Substitutions in a minibinder against RNA polymerase sigma-70

The target is RNA polymerase subunit sigma-70 from Bacteroidota, possibly a single domain of it.

Target sequence: MPNLINNTSDTTLIALIKDGDSSAFRQLVDRYKDVSLSLAFSILKDSDIAEDALQESFLKVYKNIHKFRAKASFATWLYRIVVNTSIKEAMKMLKSDEALLLQLYYLSELSVKEIMLVTKFKRSKVKVTLHRGRENLRLVLGNILGEEIELLL

Starting binder: MSVKMTKEEKLIYVALMIAIEDGDLEEAVMALRALFRRTDSKEQRREIAALIQKLIRASRAAAASGGGLSPEQREELRRRVREVFRERMAQ

Co-folded model of the target and the binder:
Amino acid sequence: MPNLINNTSDTTLIALIKDGDSSAFRQLVDRYKDVSLSLAFSILKDSDIAEDALQESFLKVYKNIHKFRAKASFATWLYRIVVNTSIKEAMKMLKSDEALLLQLYYLSELSVKEIMLVTKFKRSKVKVTLHRGRENLRLVLGNILGEEIELLL
Amino acid sequence: MSVKMTKEEKLIYVALMIAIEDGDLEEAVMALRALFRRTDSKEQRREIAALIQKLIRASRAAAASGGGLSPEQREELRRRVREVFRERMAQ
């Protein structure tokens, strides 16, 4: 059986990964997966979605490992990828009608009447959907922005 | 050439506008800081920083007086924010 490299530094594992050593990449994933999953879950609040965000995050690490500069720790670089991936997934959790109407109202600056014409939604549905969209967006971003601030400290 | 807003930046912008509309100036500052961190343009960063300072001053004045901003003051802040992001929103 091949010997696993215990206590191998991040720097050594990264050098091996850059040389095409997939075993080194698996070791790096195993080192960081539990902390990274916990971080994704703190943002997403759903284990299945957090697992998916974690997989996407490590795929990004693998694809971009050659761009990693040792001016910051690998952990810092990795956790930024996890946070950014989790934030993108959290923003998708806003219901599609809510996201649409918020964009029409706040980005395109349409009135409620104009939104009714474009969407064919009745006035009550437009108002209810905007109200819920505002509440849900604030909850989603409150979690995301709170986590970002802590990481920057 | 102006840099297009990502989908993420657009949602943060919407949250900013909602926070100002609701008078949640602390939340508005948080959203502006998030947009600042996502902005590479030196000119845009200066404009966002100026907005952050304006909101911090307004928040302190509201706390000192025990009141919130008037609807007219909130709409003026929203108008100013629209001006800062106008080129990026026209895309």

All structures and outcomes described here are model predictions, and none comes from an experiment.

The first design makes the binder substitutions E21D, D24E and R82L, and it ranks worse than the starting sequence, which remains the template. In the template, E21 hydrogen bonds to target Y106 and forms a salt bridge with target R134, while D24 pairs with target R138 and R82 with target E109. The variant cannot be placed reliably on the target. Changing the reach of the acids and removing the arginine's charge could each disturb these pairings, but their effects cannot be separated.

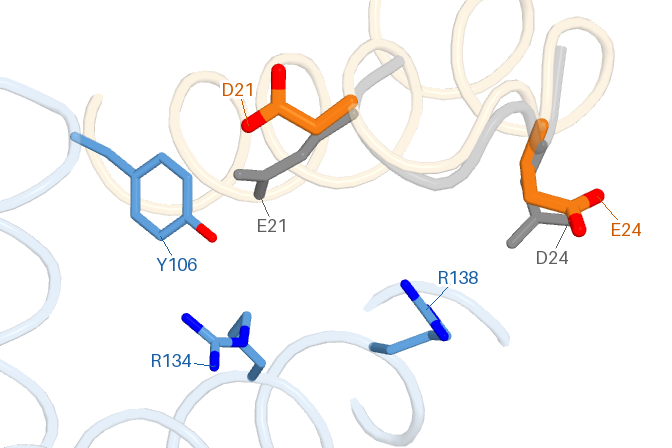
E21D and D24E beside target Y106, R134 and R138, with old side chains in gray, new ones in orange and target residues in blue. In every panel, a dashed line is a polar contact in that particular model; the description keeps to bonds found in a majority of the models.

I12V, in binder helix 1, is predicted to be neutral and is not kept. Isoleucine only grazes target L141, and valine does the same, so the missing methyl group probably contributes little.

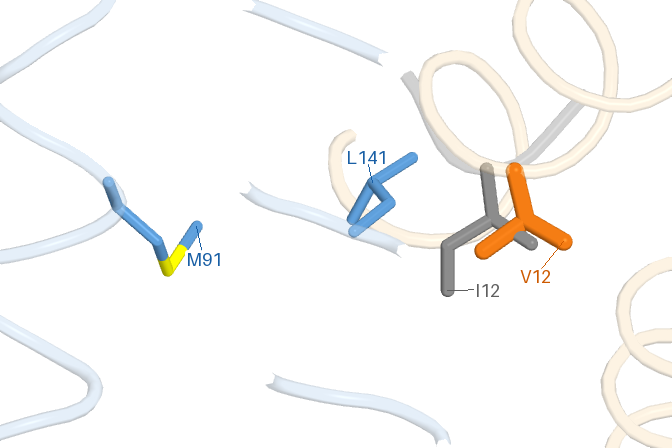
I12V with target M91 and L141.

A design combining L11K, A15I and D24E ranks lower than the template and is dropped. Binder L11 normally rests against target M91, A15 sits against target L137 and L141, and loop residue D24 pairs with target R138. No dependable binding mode emerges for the variant. Lysine may be a poor match for nonpolar surroundings, and isoleucine may crowd the space that alanine fills. D24E, shared with the first design, could also be responsible.

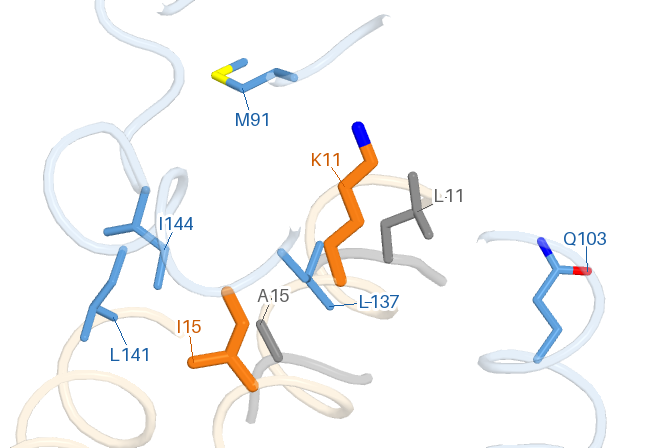
A15I and L11K with target M91, Q103, L137, L141 and I144.

R82K, in binder helix 4, leaves the ranking about where it was. Lysine retains the salt bridge to target E109 and also lies against that side chain, suggesting that either base can serve here. Elsewhere, binder D22 loses its bridge to target R138 and binder M30 its contact with target I149, with no evident net cost. The template keeps R82.

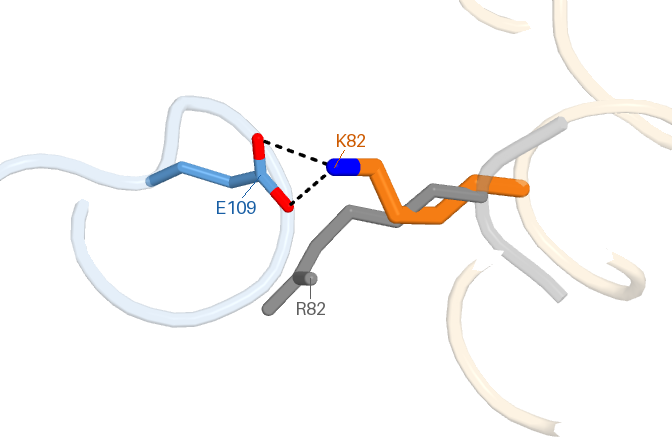
R82K with target E109.

Together, L11Y and M30K are predicted to stabilize the complex greatly, and this design becomes the template. Where binder L11 meets only target M91, tyrosine extends to L94 and L137 as well and hydrogen bonds to Q103. An aromatic ring with a polar tip suits such a mostly hydrophobic pocket. In helix 2, K30 keeps the methionine's contact with target I149 but loses L145. The salt bridges from binder E21 to target R134 and from binder D24 to target R138 also disappear. The fuller pocket is the likeliest source of the gain, although neither substitution is tested alone.

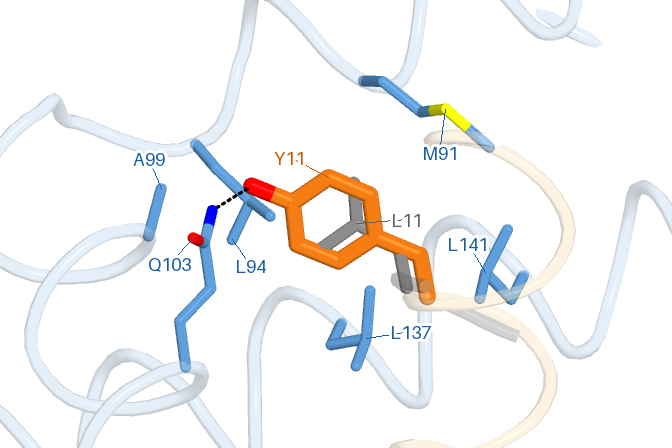
L11Y with target M91, L94, A99, Q103, L137 and L141.

With E21R and D22T, the binder ranks far worse, so both acids stay. In the template, E21 hydrogen bonds to target Y106 and D22 pairs with target R138. The variant has no trustworthy placement. It removes negative charge and adds positive charge next to target R134 and R138, making electrostatic mismatch a plausible cause.

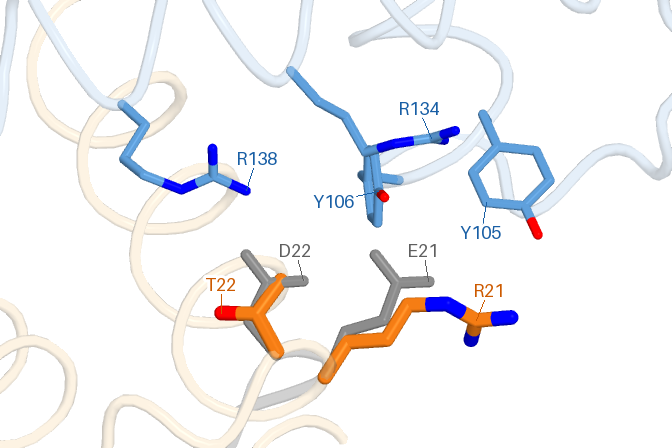
E21R and D22T laid onto the template's pose, with target Y105, Y106, R134 and R138.

The pairing of V14L with I18V is predicted to be neutral. Both positions are in binder helix 1. Leucine at 14 still meets target Y106 and L107 but trades L137 for L102. Valine at 18 holds on to target Y106 and R134 and adds L137 and R138, while binder Y11 picks up target I87. One side chain grows as the other shrinks, so the packing may simply be redistributed. The template is unchanged.

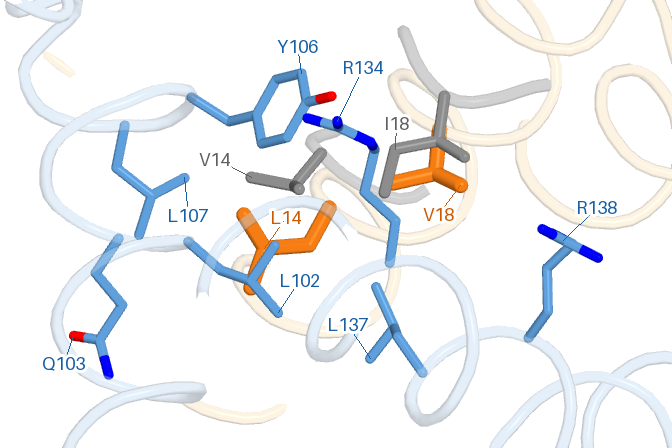
V14L and I18V with target L102, Q103, Y106, L107, R134, L137 and R138.

D22N with R38E is predicted to be strongly deleterious and is discarded. Binder D22 pairs with target R138 in the template, and binder R38, in helix 2, pairs with target E148. The modelled variant does not settle into a credible complex. Asparagine has roughly the shape of aspartate without its charge, and glutamate at 38 would face another acid. Either change, or both, could explain the result.

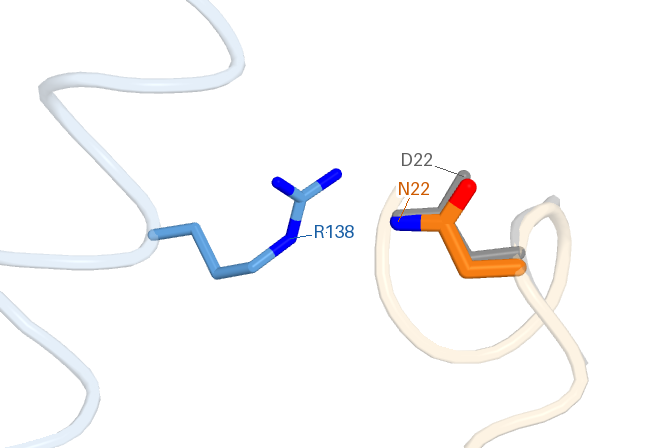
D22N laid onto the template's pose, with target R138.

L25R ranks neither higher nor lower and is not adopted. This position in binder helix 2 makes no consistent contact with the target as leucine or as arginine, which probably explains its tolerance. The bridge from binder E21 to target R134 reappears without moving the ranking.

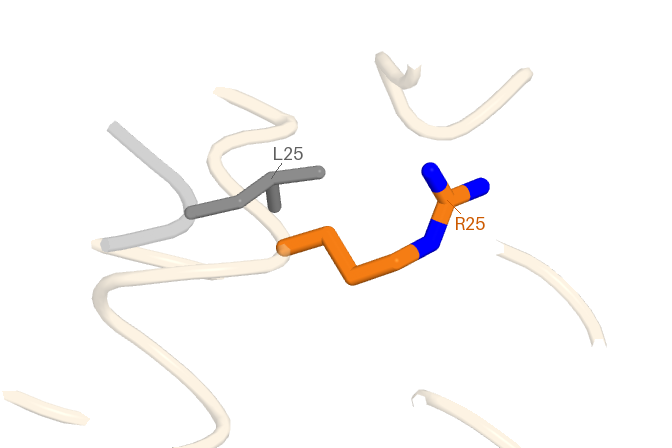
L25R, with no target residue near enough to be drawn.

A design carrying A15G and K30F ranks much lower, and the template stands. Binder A15 lies against target L141 and K30 against target I149, whereas the variant's position on the target is uncertain. Glycine removes the contacting methyl group and tends to weaken helices. Phenylalanine may be too bulky or rigid where the flexible methionine and lysine both fit. The share due to each is unknown.

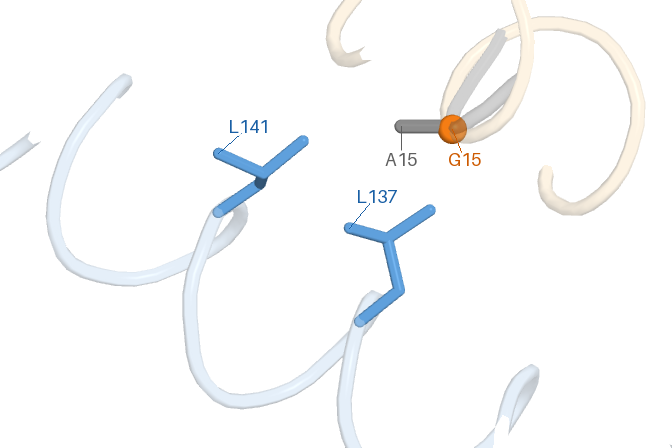
A15G laid onto the template's pose, with target L137 and L141.

R82K, now made on the template containing Y11 and K30, is again predicted to be neutral. Here the arginine only brushes target E109, and lysine forms a salt bridge with it. Binder E21 and D24 regain their bridges to target R134 and R138, while binder I12 loses contact with target L145. The added ion pairs bring no clear benefit, perhaps because water competes for them, and the substitution is not kept.

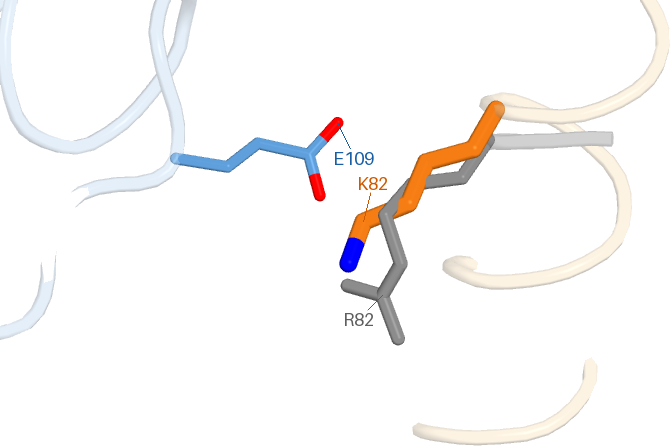
R82K with target E109.

The ranking also holds steady with R38K. Lysine gives up the arginine's salt bridge to target E148 and makes only glancing contact with L153. Neighboring binder R37 gains packing and a backbone hydrogen bond with target E150, and binder E21 pairs with target R134, though binder I12 loses target L145. The bridge to E148 therefore looks dispensable, possibly because other contacts compensate. R38 stays in the template.

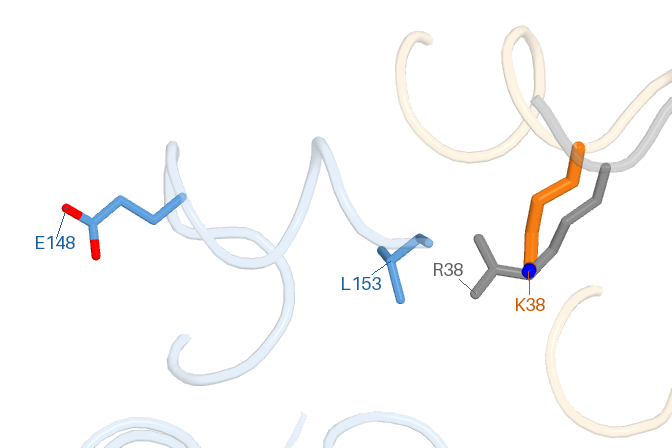
R38K with target E148 and L153.

Combining V14L, I18Y and R82W is predicted to destabilize the complex severely, and none is carried forward. In the template, binder V14 sits against target Y106, L107 and L137, I18 against Y106 and R134, and R82 just reaches E109. The variant yields no reliable bound arrangement. V14L is tolerated alongside the smaller V18, so enlarging both positions may overfill this part of the interface. Tryptophan at 82 may contribute too.

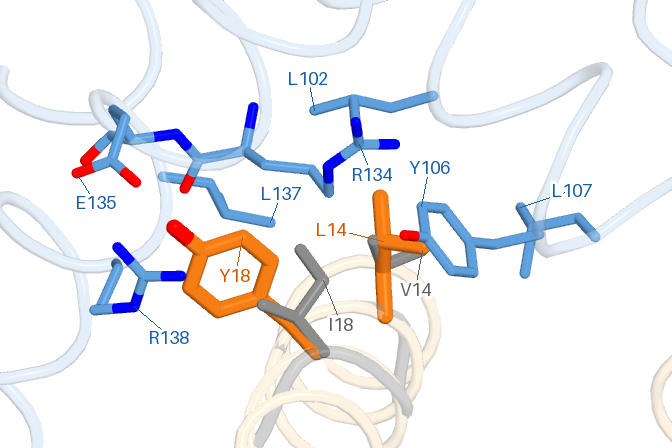
V14L and I18Y laid onto the template's pose, with target L102, Y106, L107, R134, E135, L137 and R138.

E8N ranks higher and gives the new template. Near the start of binder helix 1, glutamate only skims target N84 and I87. Asparagine hydrogen bonds to the backbone of N84 and fits against I87. Its shorter, neutral amide can donate a hydrogen bond as well as accept one, which probably suits this spot better than a carboxylate. Binder E21 also regains its bridge to target R134, but that happens in neutral designs too. As a single substitution, E8N accounts for the improvement.

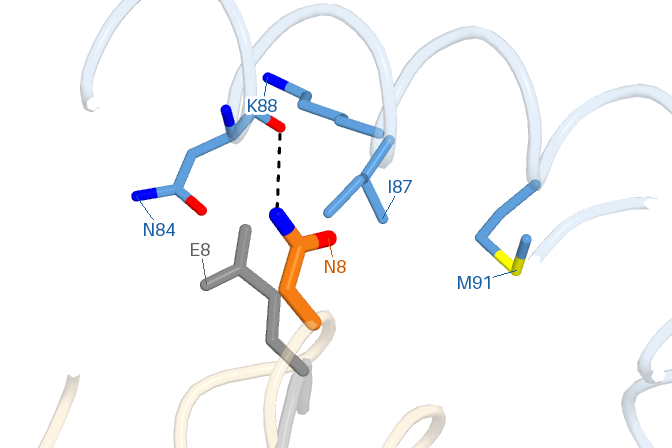
E8N with target N84, I87, K88 and M91.

Y11W, A34M and R38Y are jointly predicted to be beneficial, and all enter the template. Tryptophan at 11 loses the tyrosine's hydrogen bond to target Q103 but lies against that residue, keeps M91, L94 and L137, and reaches A99 and L102. Binder A34 scarcely meets target L145 and E148, whereas methionine nestles against I144, L145 and E150. Tyrosine at 38 preserves the hydrogen bond that arginine makes to target N84 in this template, and exchanges the E148 salt bridge for packing on N84 and L153.

Nearby, binder N8 adds a hydrogen bond to target N84, and binder E27 and K30 meet target L145. Binder K30 loses target I149, and binder V14 loses target L102. Broader nonpolar contact probably underlies the gain, but no single substitution can be credited.

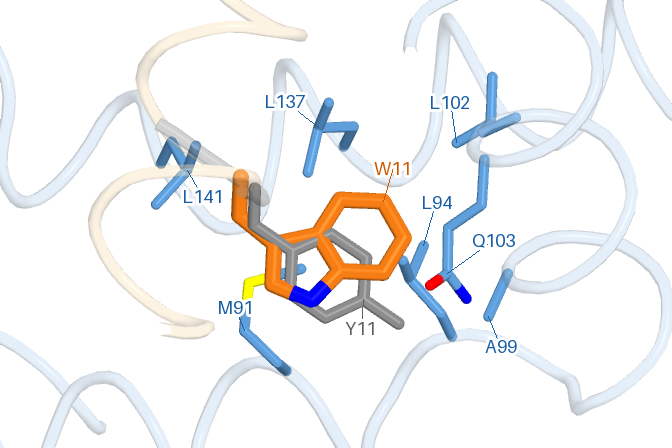
Y11W with target M91, L94, A99, L102, Q103, L137 and L141.

This design is the best overall. It differs from the starting binder by E8N, L11W, M30K, A34M and R38Y, ranks far better, and has a confidently predicted interface.

Final binder: MSVKMTKNEKWIYVALMIAIEDGDLEEAVKALRMLFRYTDSKEQRREIAALIQKLIRASRAAAASGGGLSPEQREELRRRVREVFRERMAQ

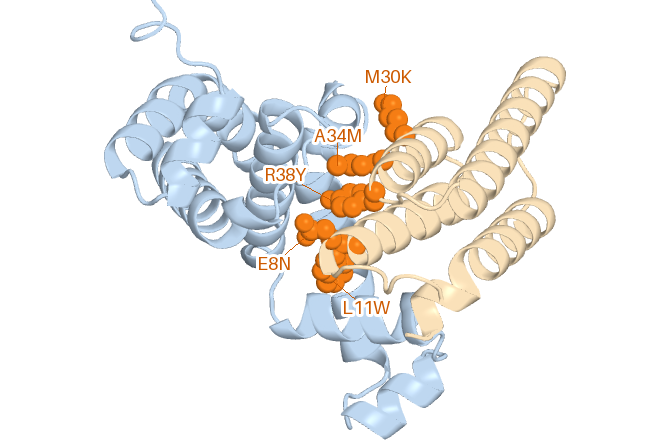
The whole final complex, with the target in pale blue, the binder in pale orange and side chains that differ from the start as orange spheres.

Against this target, the predictions favor an interface carried by binder helices 1 and 2. They favor a large aromatic at position 11, filling the target pocket of M91, L94, A99, L102, Q103 and L137, and asparagine at 8 facing target N84 and I87. Moderate aliphatic side chains suit 14 and 18, around target Y106, with alanine at 15. Binder K10, Y13, M17 and M89 complete the cover over target Y106 and L107. In helix 2, the best design uses methionine at 34 against target I144 and L145, tyrosine at 38 against N84 and L153, and R37 to hydrogen bond with the backbone of the target's C-terminal residues.

The predictions also favor keeping binder E21, D22 and D24 near target R134 and R138, although individual salt bridges come and go. Arginine and lysine serve equally at 82, and the substitutions tried at 12 and 25 make little difference. Changes to avoid include altering those acids, lysine at 11, glycine or isoleucine at 15, glutamate at 38, and aromatics at 18, 30 or 82. Each appears only in combination with other substitutions, so these warnings are tentative.